Student: A tryptophan sits beside a proline and an isoleucine in a loop of our target, the nickel-type superoxide dismutase maturation protease from a Candidatus Saccharibacteria bacterium.

The target is: MKKMLYIRRVVGKSMWPILDPEQVVLVMRKRRYREEDVVVILHDGKEKIKRIREEHRGRFDMRGDNPARSTDSRHFGLIEKSDIIGKVIWPRV

The starting nanobody is: EVQLVESGGGLVQTGDSLRLSCAASGSISNFVLIAWFRQAPGKQRELVARVFSDGTITYADFAKVRFTISRDTAKQTVYLQMSSLRPEDTAVYYCAVFVSGRLYWGQGTQVTVSS

Predicted complex (target, then binder):
């Protein structure tokens, strides 16, 4: 049975000042993800938090809101939907 | 696409109030965050106040009591009301807006508080 709802703590400054380091967020698994959704992804065995910049045929271009402190799709390419853990649903960002 | 212009800075005395304004050109109706930052000489830029699209407002500790962020949506203008100003508030104050996946900055307005 897959969990639908998760609590996560923000690590690092890739989404600052929209999300603070150590801020608690509520994450929900969705059937679909859209551009501008803030999502938690699994990449290189680690959870990372990013914003979907755009979708390309079922794959997602991920960007941190703080480009100078973000390692994202500019570095590791597109992310498959199966690697998205869920969408940040609180706080509203 | 979005340009921000701050105004309202100047030289004031300890205890005075100032209202800073930030006028936006281009649409910011779909903003994720609007914020004020400041940077004192030789220091890093620091967050002062921010408002999120859902209306949530947060302040830095030094600003919680003395500063108020607000908006006039019709004029696409963001304000920072500063009261009980102190010499340590001396800085360039910057307006910032995150919209359409980008963080836009104004040029800054100088606030100088003399003792």
């Amino acid at each position: 049975m897959k969990k639908m709802l998760y609590i996560r703590r923000v690590v690092g400054k890739s989404m600052w000042p929209i999300l603070d380091p150590e801020q608690v967020v509520l994450v929900m698994r969705k059937r679909r993800y859209r551009e501008e959704d803030v999502v938690v992804i699994l990449h290189d065995g680690k959870e990372k938090i990013k914003r979907i910049r755009e979708e390309h045929r079922g794959r997602f271009d991920m960007r941190g809101d703080n480009p100078a402190r973000s390692t994202d799709s500019r570095h590791f390419g597109l992310i498959e939907k199966s690697d998205i853990i869920g969408k940040v649903i609180w706080p509203r960002v | 696409e979005v340009q921000l212009v701050e105004s309202g800075g100047g030289l004031v005395q300890t205890g005075d109030s100032l209202r800073l304004s930030c006028a936006a050109s281009g649409s910011i109706s779909n903003f994720v965050l609007i914020a004020w930052f400041r940077q004192a000489p030789g220091k890093q830029r620091e967050l002062v106040a921010r408002v999120f699209s859902d209306g949530t407002i947060t302040y830095a500790d030094f600003a919680k009591v003395r500063f108020t962020i607000s908006r006039d949506t019709a004029k696409q203008t963001v304000y920072l009301q500063m009261s009980s100003l102190r010499p340590e508030d001396t800085a360039v104050y910057y307006c910032a807006v995150f919209v359409s996946g980008r963080l836009y900055w104004g040029q800054g307005t100088q606030v100088t508080v003399s003792s």

How do they meet?

Tutor: Every structure and binding effect here comes from computation, not measurement. Numbering runs sequentially along each chain, without an antibody scheme. Binder Phe37 rests on target Trp16 and Pro17, while binder Val32, Leu33, Phe52 and Phe98 gather around target Ile18. Binder Arg50 hydrogen-bonds to the target's Pro17 backbone and forms a salt bridge with its Asp20.

Student: What happens on changing the binder's isoleucine 34 to leucine and glycine 101 to phenylalanine?

Tutor: Predicted affinity is higher, and this becomes the template for further changes. In CDR3, Gly101 only grazes target Glu36, whereas the ring lies against Glu36, Arg51, Ile52 and Arg53. Even charged side chains offer carbon stems for packing. That probably explains the gain, though Leu34, without lasting contact, could help indirectly.

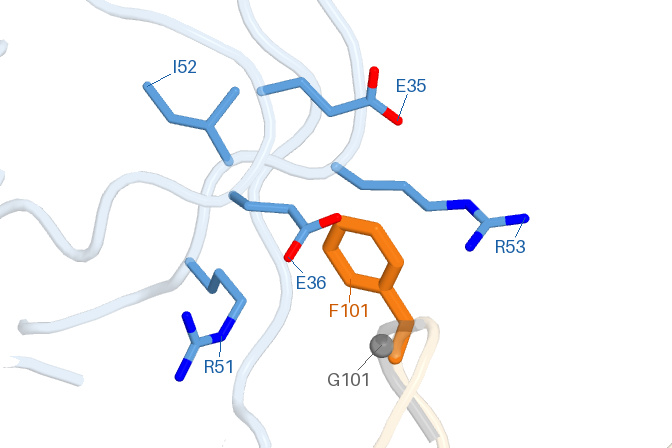
Glycine 101 to phenylalanine, old side chain gray and new orange, with target Glu36, Arg51, Ile52 and Arg53 in blue. Each close-up shows one of several predicted models, with close polar atoms joined by dashes; the description keeps to bonds found in a majority of the models.

Student: And phenylalanine 98 to arginine with phenylalanine 101 to methionine?

Tutor: The pair is expected to reduce affinity sharply. No reliable pose emerges. Arginine may suit Phe98's place against target Ile18 poorly, despite nearby Asp65, but both rings go together.

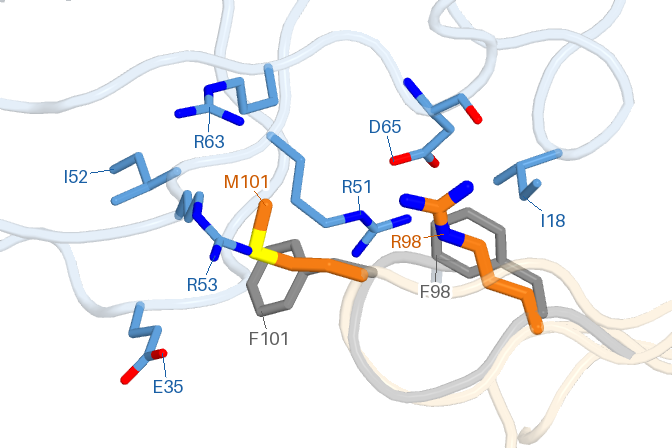
Arg98 and Met101 overlaid on the template pose, near target Ile18, Arg51 and Asp65.

Student: What about valine 32 to glycine, phenylalanine 52 to methionine, aspartate 54 to proline and leucine 103 to valine?

Tutor: Predicted affinity is far lower. The original residues touch target Pro17, Ile18, Arg92 and Val93, and the new arrangement is uncertain. Glycine and proline might also disturb the binder's loops.

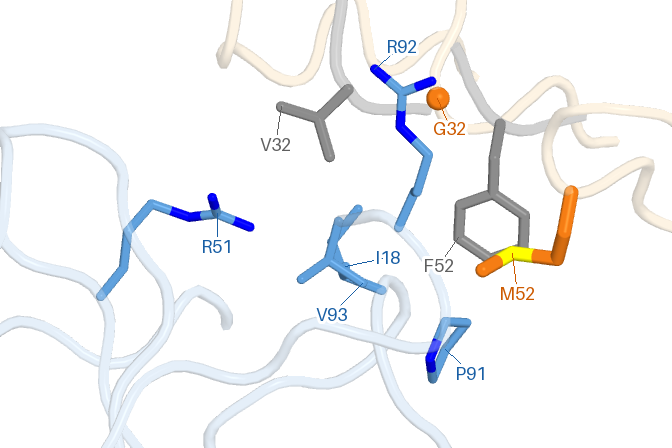
The changes to Gly32 and Met52, near target Ile18 and Val93.

Student: Phenylalanine 52 to aspartate and phenylalanine 98 to tryptophan?

Tutor: This is computed to be highly unfavorable, with no dependable pose. A charge replaces the ring against target Val93, and tryptophan may crowd target Ile18.

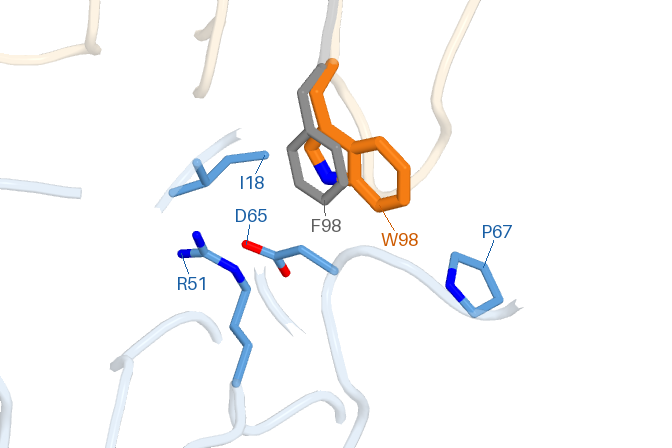
Trp98 overlaid on the template pose, near target Ile18 and Asp65.

Student: How do arginine 50 to lysine and phenylalanine 98 to tyrosine fare?

Tutor: Predicted affinity is much lower, and the binder's placement is unclear. Lysine keeps the charge but may be unable to bridge target Asp20 and the Pro17 backbone like arginine's forked tip. Tyrosine could contribute too.

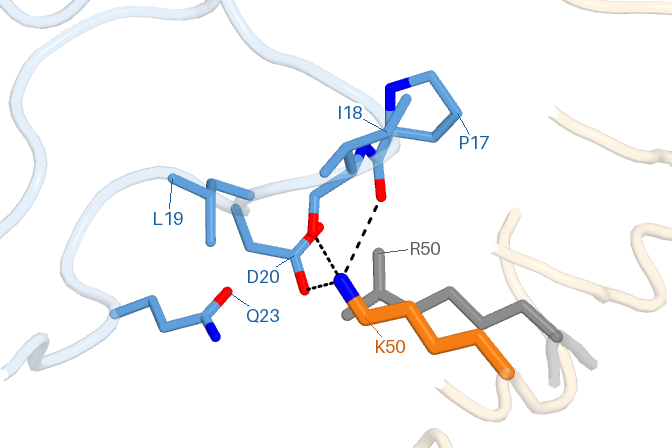
Arginine 50 to lysine, near target Pro17 and Asp20.

Student: Phenylalanine 52 to histidine, with phenylalanine 101 to leucine?

Tutor: They are expected to reduce affinity greatly. Without a trustworthy pose, I can only suggest that histidine is too polar for target Val93, or that leucine covers less of the target's Arg51 strand.

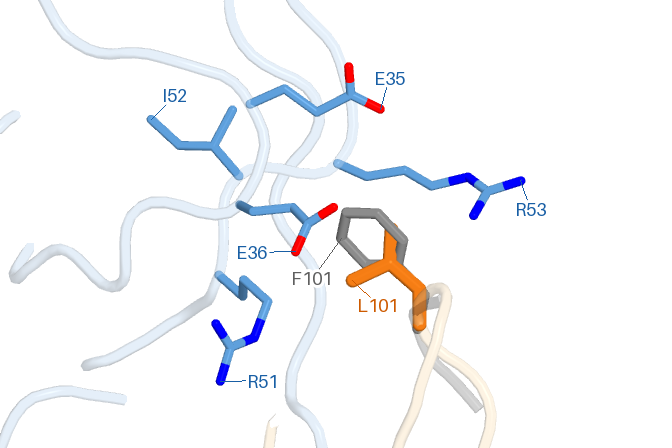
Leu101 overlaid on the template pose, near target Glu36, Arg51 and Arg53.

Student: What of valine 32 to isoleucine, threonine 58 to serine, valine 99 to leucine and leucine 103 to valine?

Tutor: These are computed to be favorable, and all enter the template. Ile32 keeps target Ile18 but loses Val93, while binder positions 58, 99 and now 103 make no persistent contact. Elsewhere, binder Leu47 meets target Trp16, binder Phe98 trades target Asp65 for Pro17, and binder Ser100 hydrogen-bonds to target Glu36. Other packing is lost, so the benefit may come from a general resettling.

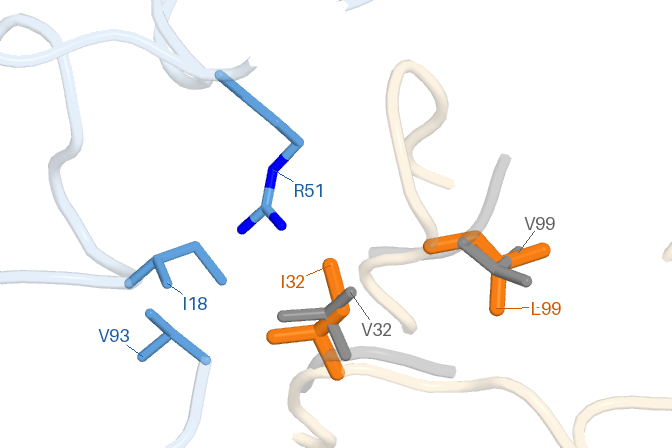
The changes to Ile32 and Leu99, with target Ile18, Arg51 and Val93.

Student: Phenylalanine 52 to valine and phenylalanine 101 to valine?

Tutor: Predicted affinity falls steeply, and no convincing pose remains. Valine is probably too short to replace the rings, one on target Ile18, the other across target Arg51, Ile52, Arg53 and Arg63.

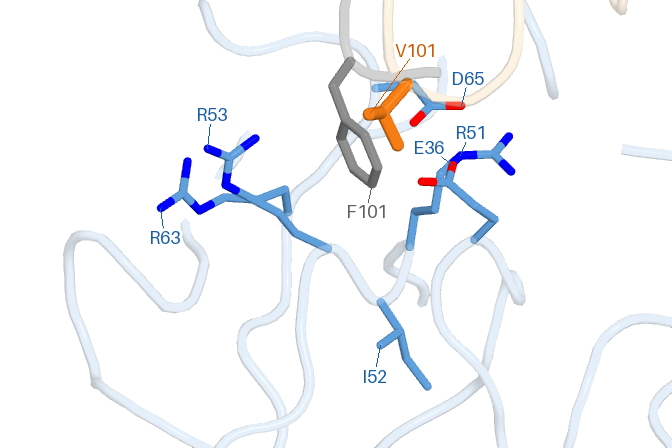
Phenylalanine 101 to valine, near target Arg51, Arg53 and Arg63.

Student: Isoleucine 32 to aspartate, with phenylalanine 98 to tyrosine?

Tutor: That design is computed to be strongly unfavorable. Its geometry is unresolved, but both original residues touch target Ile18, whose hydrocarbon cannot compensate polar groups for lost water.

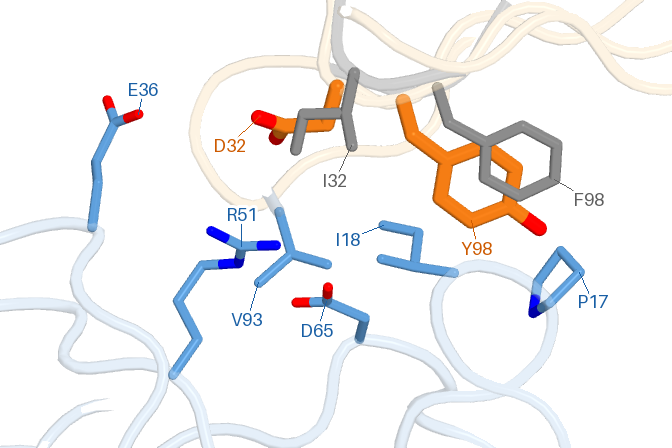
The changes to Asp32 and Tyr98, near target Pro17 and Ile18.

Student: And phenylalanine 98 to tyrosine with phenylalanine 101 to isoleucine?

Tutor: Predicted affinity is lower. Tyr98 retains target Pro17 and Ile18, while Ile101 keeps target Arg51 and Arg53 but loses Ile52 and Arg63. The smaller footprint is a plausible cause, although tyrosine's hydroxyl may also cost something.

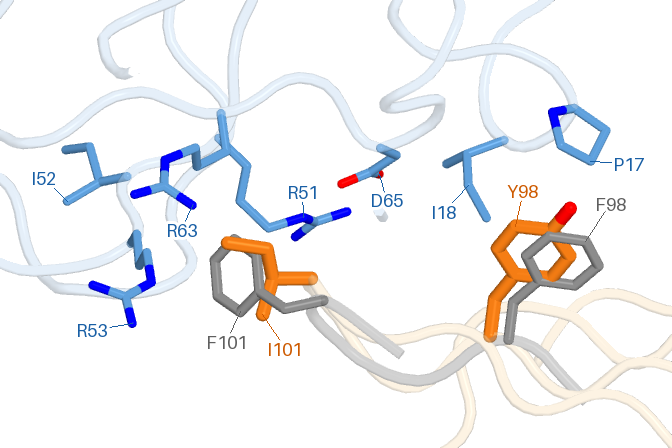
The changes to Tyr98 and Ile101, near target Pro17, Ile18, Arg51 and Arg53.

Student: Isoleucine 32 to tyrosine, arginine 50 to asparagine, serine 100 to leucine and phenylalanine 101 to proline?

Tutor: A large reduction in affinity is expected. The binder cannot be placed reliably, and it gives up the side chains that pair with target Asp20 and Glu36, along with the ring at 101.

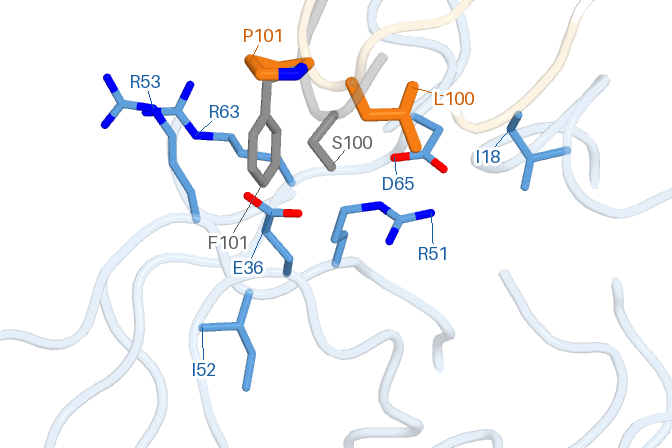
Leu100 and Pro101 overlaid on the template pose, near target Glu36 and Arg51.

Student: How about isoleucine 32 to threonine, leucine 33 to phenylalanine, serine 100 to arginine and phenylalanine 101 to valine?

Tutor: These are computed to be very unfavorable, leaving the pose in doubt. Phenylalanine may overfill Leu33's place against target Pro17 and Ile18, while valine offers less surface at 101.

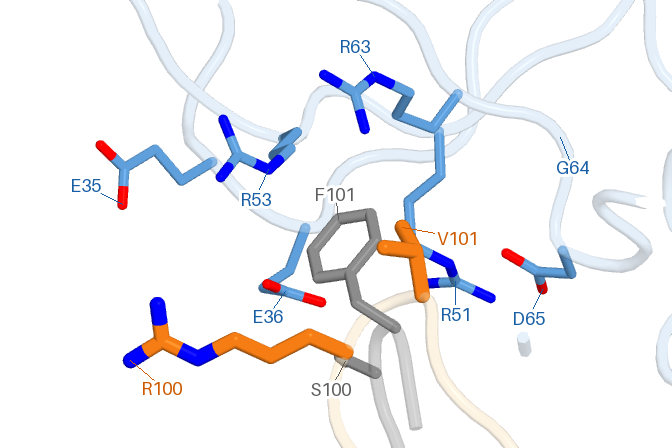
The changes to Arg100 and Val101, near target Glu36, Arg51 and Arg53.

Student: Aspartate 54 to glycine and valine 103 to methionine?

Tutor: The pair is expected to enhance affinity and joins the template. Methionine's longer, flexible chain reaches target Pro17, while Gly54 gives up only a glancing contact with target Arg92. Binder Ile32, Phe37 and Phe98 gain target Arg51, Pro17 and Asp65 respectively, though some contacts go, including Ser100's hydrogen bond. Met103's packing may help, but neither change is tested alone.

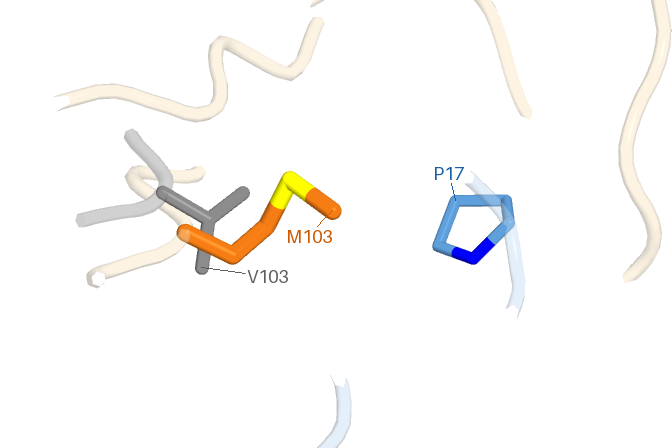
Valine 103 to methionine, beside target Pro17.

Student: Isoleucine 32 to leucine, phenylalanine 52 to glycine, phenylalanine 101 to arginine and methionine 103 to arginine?

Tutor: Predicted affinity is far lower. The binder shifts, gaining hydrogen bonds to target Arg92 and a salt bridge from its Arg101 to target Glu36. These apparently cannot repay the lost packing: binder positions 33 and 52 leave target Ile18, and 37 and 103 leave target Pro17.

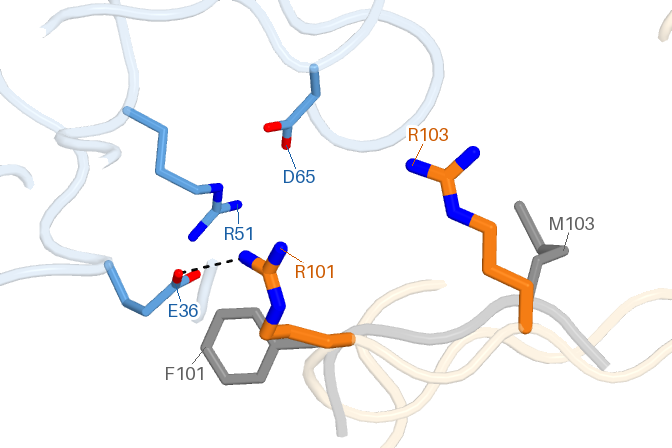
The changes to Arg101 and Arg103, with the old binder overlaid on the new pose, near target Glu36, Arg51 and Asp65.

Student: Leucine 34 to threonine, phenylalanine 52 to tyrosine, serine 58 to threonine and arginine 102 to glycine?

Tutor: Together they are computed to be highly unfavorable. Tyr52 hydrogen-bonds to the target's Gln23 and Ile18 backbone, but the binder moves, and its Ile32, Leu33 and Phe98 lose target Arg51, Pro17 and Asp65 respectively. The other changed residues lack stable contacts, so any effect of theirs is presumably indirect.

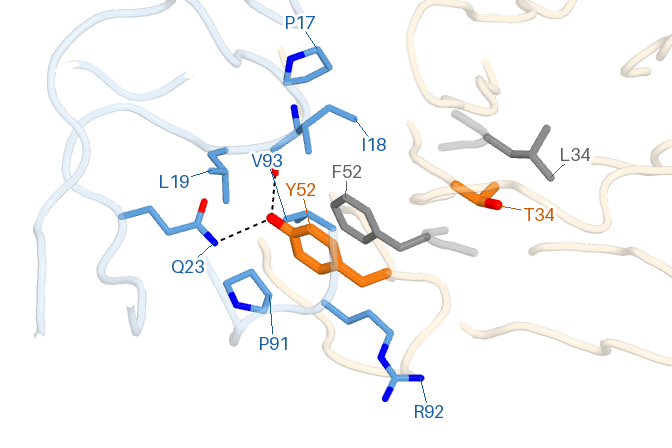
The changes to Tyr52 and Thr34, with target Ile18, Gln23 and Val93.

Student: Leucine 33 to phenylalanine, phenylalanine 52 to valine, phenylalanine 98 to glutamate and phenylalanine 101 to methionine?

Tutor: Expected affinity is much lower, with no credible pose. Much of the packing around target Ile18 is altered at once, and glutamate might repel target Asp65.

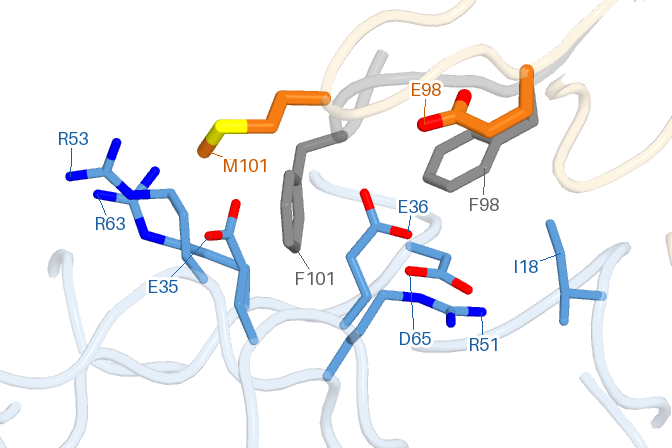
Glu98 and Met101 overlaid on the template pose, near target Ile18, Arg51 and Asp65.

Student: Which design comes out best?

Tutor: The template carrying Ile32, Leu34, Gly54, Ser58, Leu99, Phe101 and Met103. Its modelled interface is confident, and its predicted affinity is far higher than at the start.

Its sequence is: EVQLVESGGGLVQTGDSLRLSCAASGSISNFILLAWFRQAPGKQRELVARVFSGGTISYADFAKVRFTISRDTAKQTVYLQMSSLRPEDTAVYYCAVFLSFRMYWGQGTQVTVSS

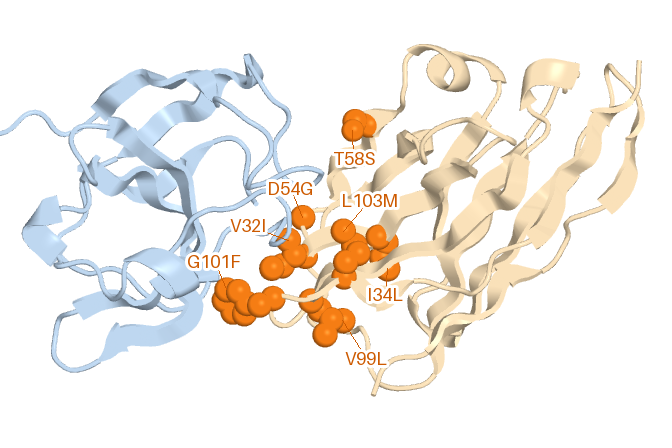
The final complex, target pale blue and binder pale orange, with side chains that differ from the start as orange spheres.

Student: So what does this target want?

Tutor: The predictions favor nonpolar cover for its Trp16, Pro17 and Ile18, supplied by binder Leu33, Phe37, Phe52, Phe98 and Met103. They also favor binder Arg50 pairing with target Asp20, an aliphatic residue at binder position 32, and a broad phenyl ring at 101 across the target's Arg51 strand. Since the changes always come in groups, individual roles remain inferences. Still, the predictions argue against shrinking the rings at 52 and 101, putting charged or polar groups around target Ile18, or trading packing for new hydrogen bonds and salt bridges.